# Shaping a minibinder against a type III effector protein

The target is a type III effector protein from Enterobacteriaceae, or possibly one domain of it: MLDLANLSGARDAQLERKVYFNEKMIKLNDNDEKEKVKIENDIKKIDKKIEEIDNAIWDLSSETERFKIKFQQENTLNDVVQSISSWLKENQNMVKAIKKIDTE

The starting binder has 76 residues: SSPAAMQNLTPGQERAEFRKFAPEAIRLFRAHGLEVTRRQARVIFEGYVEFAKKHPEEGVTSEEFIIKVADAVLAQ

Predicted structure:
Amino acid sequence: MLDLANLSGARDAQLERKVYFNEKMIKLNDNDEKEKVKIENDIKKIDKKIEEIDNAIWDLSSETERFKIKFQQENTLNDVVQSISSWLKENQNMVKAIKKIDTE
Amino acid sequence: SSPAAMQNLTPGQERAEFRKFAPEAIRLFRAHGLEVTRRQARVIFEGYVEFAKKHPEEGVTSEEFIIKVADAVLAQ
């Protein structure tokens, strides 16, 4: 299950990896050009992963926060139910039962 | 679960309630020919929790709430 706590932990892990590679870079001689390039490429991959995690945090955070506010303001069963059902429909996550498909 | 179970939840109790809620939401949606992810079940759960906190007197159970959401999806 993905949630904000899991994403935040994954981001922290990537930051720790980035610190490790930056420390490794500082210890290299100017003549270690191949190793410098490898570490730079690893840092670029880490930065890209952090960007992906930050985008996921933003999307989930905004969506979760919008729903919390909306549910706190809604007063009837029908309003809450309609808000959720409309969201489910818009996200195109509705599919028929999949039991028949697993027969391949 | 009942509305009473949703009153005064600690973070740990909320996690425990969601762990019970999510399989039930998935099962009941499948009974209606629908699929939901656990993330989507979390949104349904948060809606139920907020409603049950405000209107416990309506006596709406988590199962009834899930069924109403599934019915509403099908009606669209």

The site is largely helical, with a hydrophobic surface formed by target Phe67, Phe71, Leu77, Val80, Val81, Ile84, Trp87, Leu88 and Met94. Polar side chains and a loop around target Asn75 border it. The binder engages it mainly through helices 2 and 3. All structures and outcomes here are computed predictions, untested by experiment.

## Round 1

What does R39K, in binder helix 2, do?

Predicted binding is about the same, so the starting design stays. Arg39 forms a salt bridge with target Glu63 and lies against Leu60, whereas lysine finds no steady partner. The bridge may be dispensable, or new contacts from binder Glu14 and Arg15 to target Trp58 may compensate.

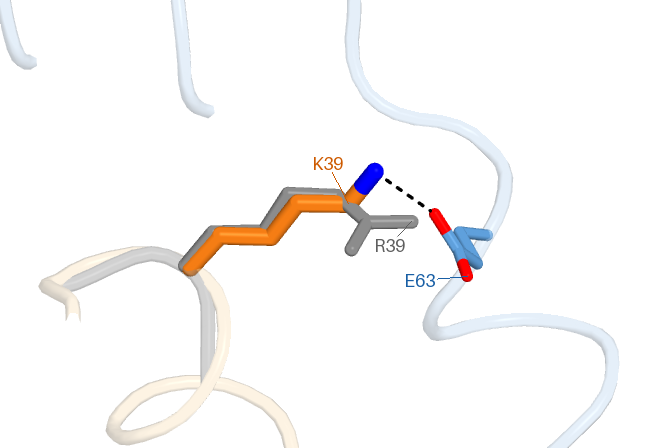
R39K beside target Glu63, with the old binder laid onto the new pose, the old side chain gray, the new one orange and the target blue. Dashes in these pictures mark polar contacts in a single prediction; the text follows the consensus of the predictions, so the two can differ.

## Round 2

How do I44V in helix 2, F65Y in helix 3 and Q76F at the C-terminus fare together?

The variant is a poorer predicted binder and is set aside. The shorter Val44 only grazes target Leu88. Tyr65 keeps target Leu77, Val80 and Val81 but loses Ile84, and Phe76 gives up glutamine's hydrogen bond to target Ser85. Looser hydrophobic packing is a plausible cause, though no single mutation can be blamed.

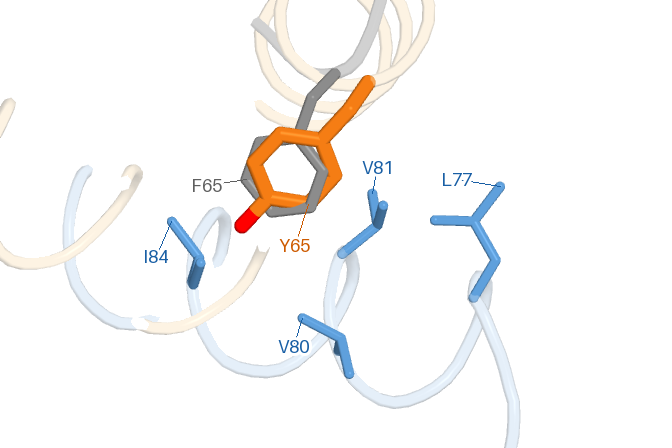
F65Y with target Leu77, Val80, Val81 and Ile84.

## Round 3

What follows from F29L in helix 1, V69Y in helix 3 and Q76W?

The modelled interface deteriorates sharply, and the mutations are dropped. Originally, binder Phe29 meets target Leu88, Val69 fits against target Val81 and Ile84, and Gln76 bonds to target Ser85. The variant cannot be placed reliably, so crowding by the much larger Tyr69 is only one possibility.

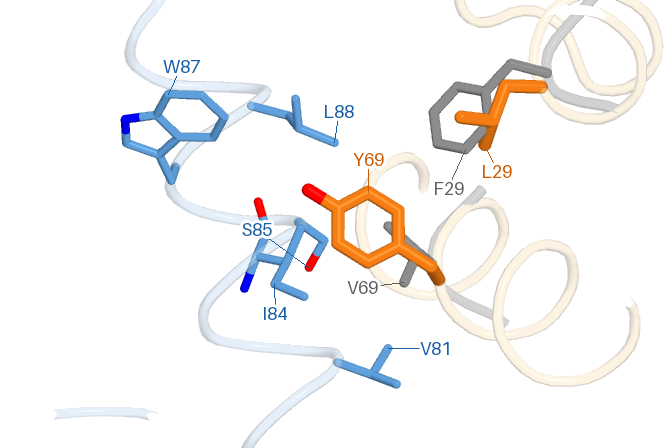
V69Y and F29L laid onto the earlier pose, near target Val81, Ile84 and Leu88.

## Round 4

Does R30K, in helix 1, matter?

Predicted binding is essentially unchanged, and Arg30 stays. Neither side chain makes a lasting target contact, and both are positive. A new contact between binder Glu46 and target Lys68 brings no evident benefit.

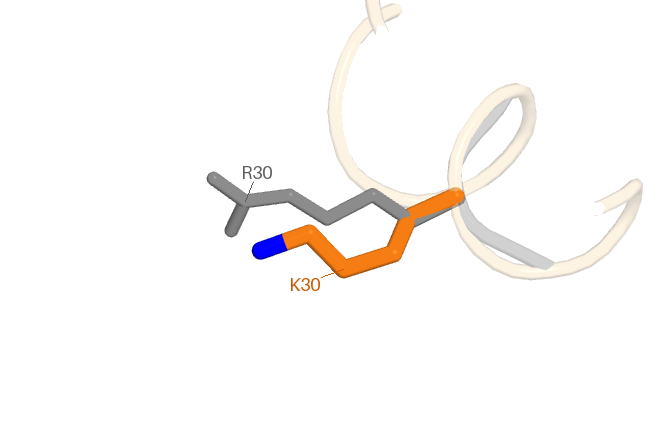
R30K, with the old binder laid onto the new pose and no target residue near enough to draw.

## Round 5

What happens with F51Y in helix 2, H55F in the following loop and K68A in helix 3?

This variant is predicted to bind far more weakly and is discarded. In the starting design, Phe51 rests on target Thr76 and Leu77, His55 hydrogen-bonds to the backbone of target Asn75, and Lys68 lies across target Leu77 and Val81. Phenylalanine's side chain cannot make that bond, and alanine lacks lysine's reach, but without a dependable new pose the cause stays open.

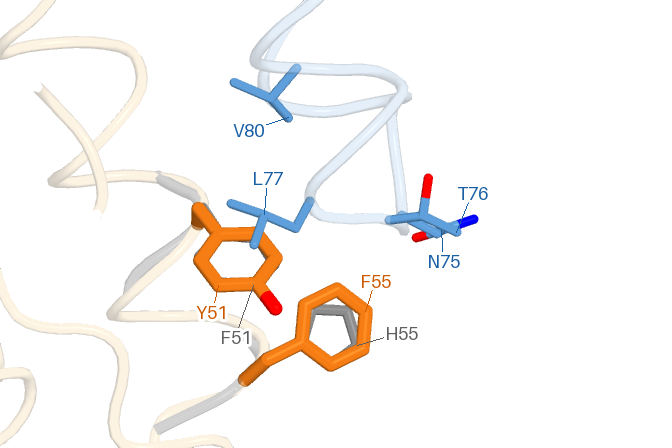
F51Y and H55F laid onto the earlier pose, near target Asn75, Thr76, Leu77 and Val80.

## Round 6

What is the effect of H32R in helix 1 with K68E and A72S in helix 3?

The result is a comparable predicted binder, which is not adopted. Binder position 32 stays off the interface. Glu68 keeps target Val81 but loses Leu77, while Ser72 hydrogen-bonds to target Gln82 and Ser85, which alanine only brushes. Gain and loss may cancel, or the new bonds may merely replace bonds to water.

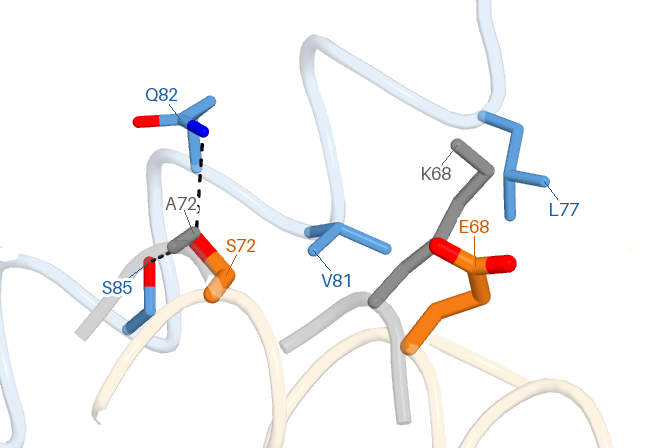
A72S and K68E with target Leu77, Val81, Gln82 and Ser85.

## Round 7

What about A72L alone?

Predicted affinity holds level, so Ala72 remains. Leucine turns glancing contact with target Val81, Gln82 and Ser85 into real packing. That patch is partly polar and may offer little reward for added hydrocarbon.

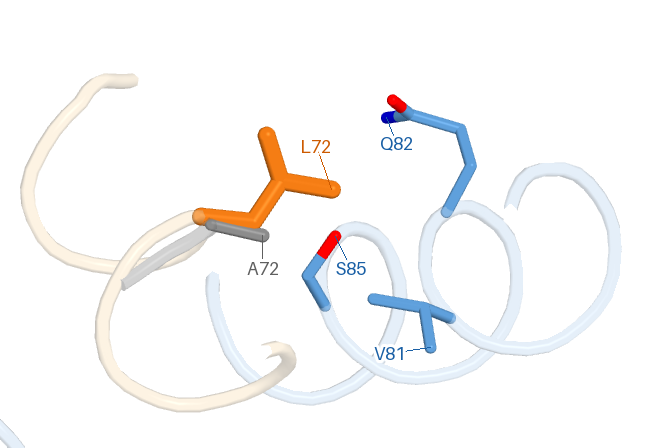
A72L near target Val81, Gln82 and Ser85, with the old binder laid onto the new pose.

## Round 8

How does the binder respond to F29K and R30N in helix 1 plus E35D in the next loop?

It becomes a much poorer predicted binder, and none of these is kept. Beforehand, Phe29 contacts target Leu88, Glu35 contacts target Ile98, and Arg30 has no steady partner. No convincing complex emerges afterwards. Putting a charge at hydrophobic position 29 is a reasonable suspect, although it is not tested alone.

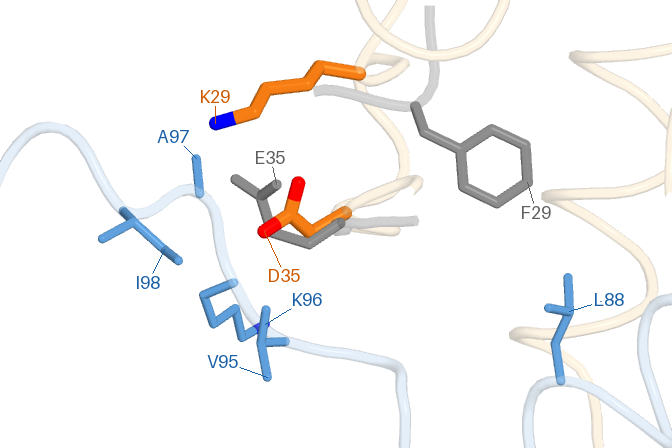
E35D and F29K laid onto the earlier pose, near target Leu88, Ala97 and Ile98.

## Round 9

What does E46T, in helix 2, change?

The modelled interface improves, making this the best design so far. Glu46 touches target Phe71, while Thr46 packs against both Phe71 and target Lys68. Binder Glu50 also gains target Lys68 and a hydrogen bond to Gln72, and binder Arg39 reaches target Trp87. A compact, uncharged side chain may let helix 2 settle more closely.

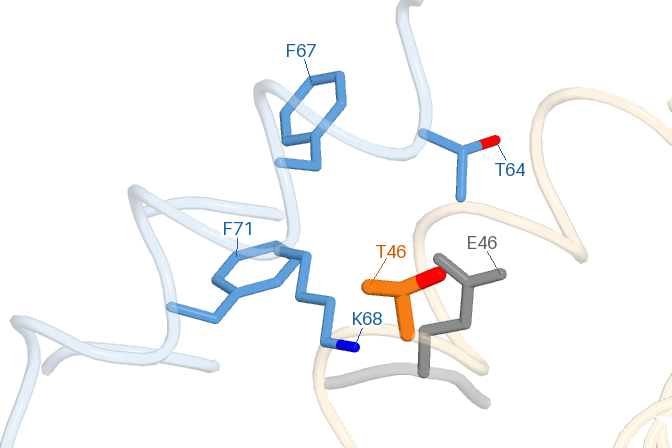
E46T with target Thr64, Phe67, Lys68 and Phe71.

## Round 10

With Thr46 carried forward, how do G47Y and F51N in helix 2 fare alongside Q76T?

Predicted binding is far weaker, and all three are rejected. Gly47 sits just within reach of target Phe71, Val80 and Ile84, and Phe51 covers target Thr76 and Leu77. Tyrosine may crowd the first spot while asparagine strips hydrophobic surface from the second, but the variant has no trustworthy pose, and Thr76's share is unknown.

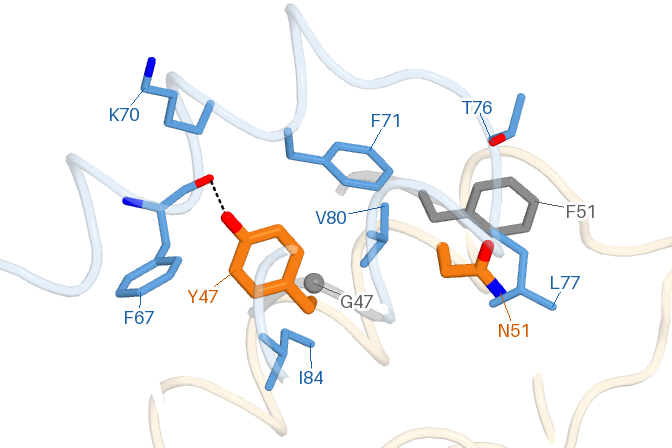
G47Y and F51N with target Phe71, Thr76, Leu77, Val80 and Ile84.

## Round 11

What does E35P do in the loop between helices 1 and 2?

The variant is predicted to bind more tightly and becomes the best design so far. By now Glu35 has no steady target contact, whereas Pro35 nestles against target Asn93, Met94 and Ala97. Binder Val73 also picks up target Met94 and Ile98. Proline supplies a nonpolar ring and restricts the backbone, and either could help.

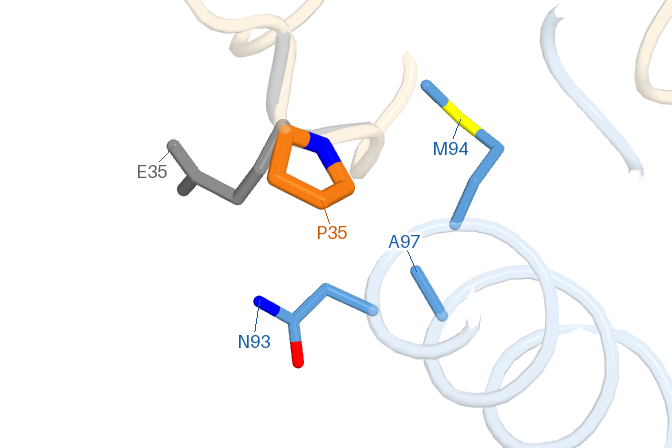
E35P near target Asn93, Met94 and Ala97, with the old binder laid onto the new pose.

## Round 12

Next to the retained Pro35, what does L34M do?

It gives a poorer predicted binder, so Leu34 stays. Leucine packs against target Met94, but methionine holds no steady contact, and binder Pro35 loses target Asn93 and Ala97. Branched leucine may seat this loop better than a flexible, unbranched chain.

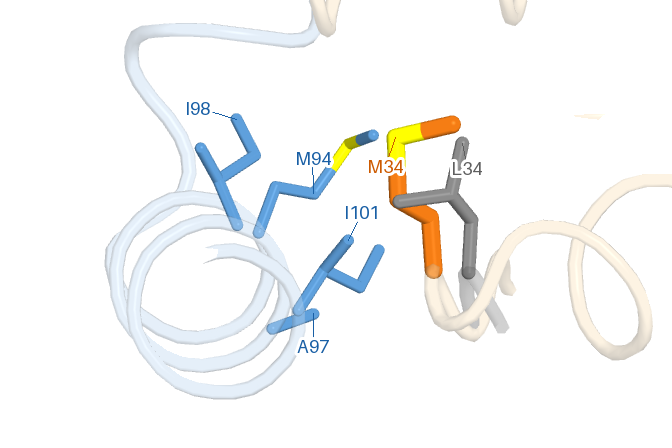
L34M with target Met94, Ala97, Ile98 and Ile101.

## Round 13

What is the effect of V69P in helix 3?

The modelled interface deteriorates severely, and valine is retained. Val69 contacts target Val81 and Ile84, while the proline variant has no well-defined placement. Proline lacks the backbone NH used in helical hydrogen bonds, so it probably distorts this helix.

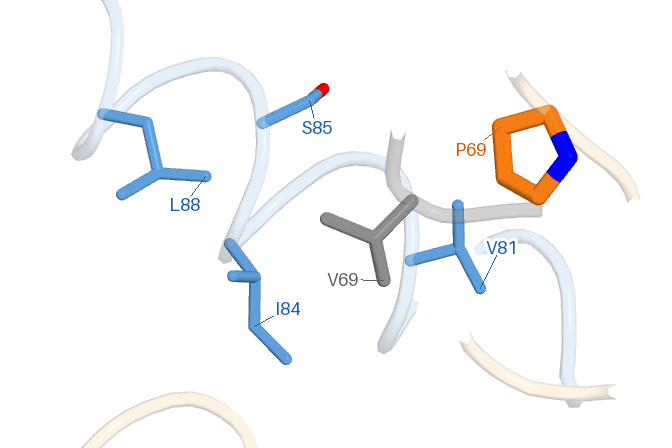
V69P laid onto the earlier pose, near target Val81, Ile84, Ser85 and Leu88.

## Round 14

What does G47A, which adds a methyl group to helix 2, do?

The design is predicted to bind much more weakly, so Gly47 stays. Alanine presses on target Phe71, which glycine only skims, but binder Thr46 and Lys54 lose their contacts with that residue. Despite new packing on target Ile84 nearby, the methyl seems to disturb a close fit.

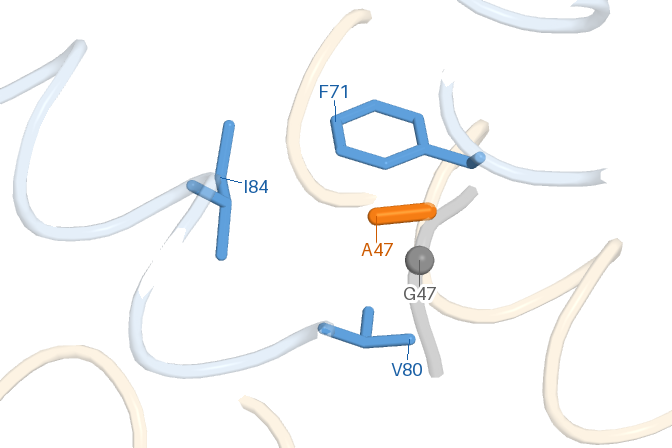
G47A with target Phe71, Val80 and Ile84.

## Round 15

How does G47Y fare on its own?

It too is a far poorer predicted binder and is dropped. Unlike glycine, tyrosine packs against target Phe67, Phe71, Val80 and Ile84, but the binder shifts. Its Phe29 loses target Met94, and its Pro35 loses target Asn93. Together with G47A, this suggests that the favored pose has no room for a side chain here. G47Y alone could also account for round 10.

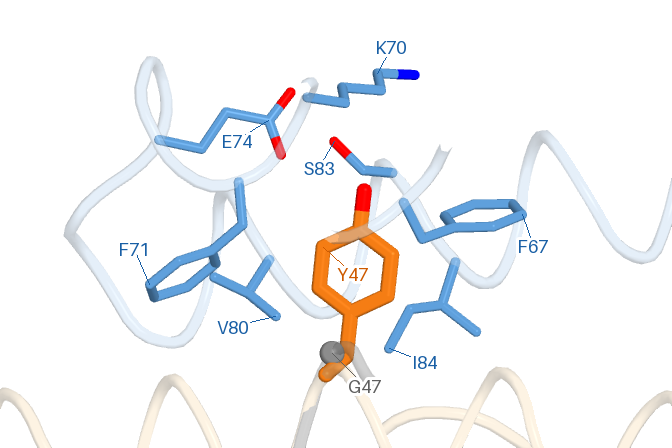
G47Y with target Phe67, Phe71, Val80 and Ile84.

## Round 16

What comes of combining A22V in helix 1, F51I in helix 2 and Q76R at the C-terminus?

This is a better predicted binder, and all three join the best design so far. Ile51 keeps target Leu77 and trades polar Thr76 for nonpolar Val80. Binder position 22 stays away from the target, and Arg76 grazes target Ile101 where glutamine grazes Lys89 and Ile98. The aliphatic match at position 51 is an attractive explanation, but it is not isolated.

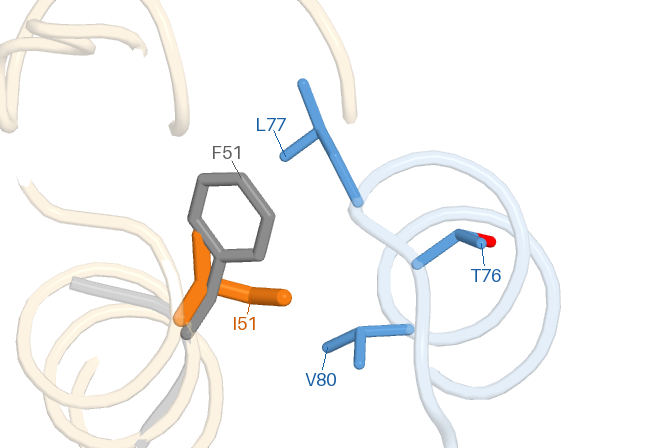
F51I near target Thr76, Leu77 and Val80, with the old binder laid onto the new pose.

## Round 17

What does F29Y, which adds a hydroxyl in helix 1, do?

Predicted binding weakens greatly, and Phe29 is kept. Phenylalanine spans target Leu88 and Met94, while tyrosine holds only Leu88. The contact change is modest for so large an effect; the cost of burying a hydroxyl among nonpolar groups may contribute.

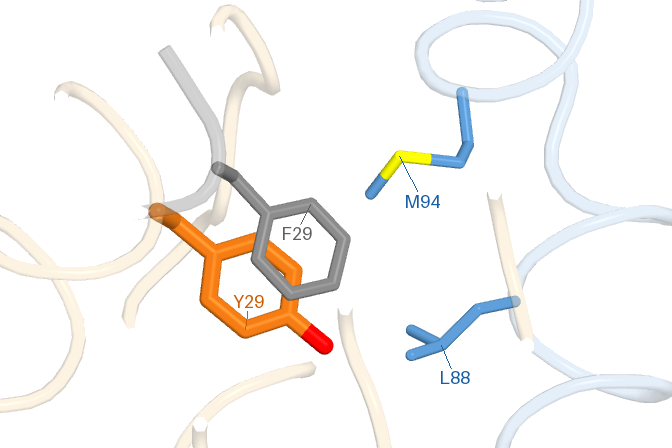
F29Y with target Leu88 and Met94.

## Round 18

How do P11L, Q40K and K68R, in helices 1, 2 and 3 respectively, fare?

The modelled interface deteriorates, so they are left out. Binder position 11 has no steady contact either way. Lys40 keeps target Trp87 and Leu88 and adds Asn91, while Arg68 keeps target Leu77 and Val81. These contacts do not explain the decline.

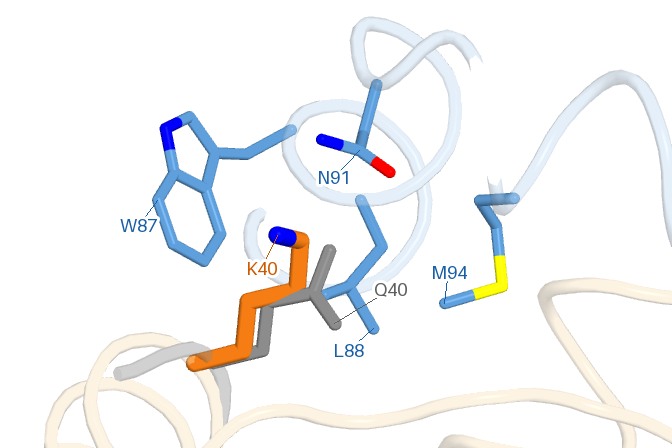
Q40K with target Trp87, Leu88, Asn91 and Met94.

## What this target wants

The best design overall comes from round 16, carries A22V, E35P, E46T, F51I and Q76R, and is a far better predicted binder than the start: SSPAAMQNLTPGQERAEFRKFVPEAIRLFRAHGLPVTRRQARVIFTGYVEIAKKHPEEGVTSEEFIIKVADAVLAR

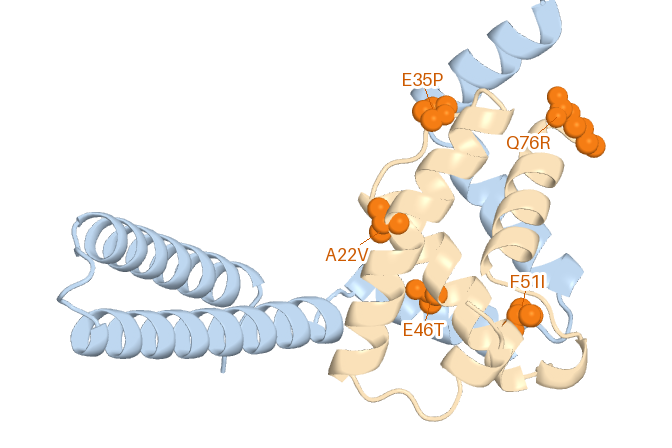
The final complex, with the target pale blue, the binder pale orange and the side chains that differ from the start as orange spheres.

The predictions favor closely fitted hydrophobic side chains. Binder Ile51, Phe65 and Val69 cover the target patch of Leu77, Val80, Val81 and Ile84, while binder Phe29, Leu34 and Val73 gather around target Leu88 and Met94. Binder Gln40 and Val43 lie against target Trp87, and binder Lys54 and His55 hydrogen-bond to the target backbone at Gln72, Glu74 and Asn75. The individually supported gains are a compact, neutral threonine at binder position 46 and a loop proline at 35.

The predictions also favor keeping glycine at binder position 47, and disfavor a polar group at 29, methionine at 34 and proline at helical position 69. Extra contacts at binder position 72 bring no clear benefit, so added packing or hydrogen bonding is no guarantee of tighter predicted binding.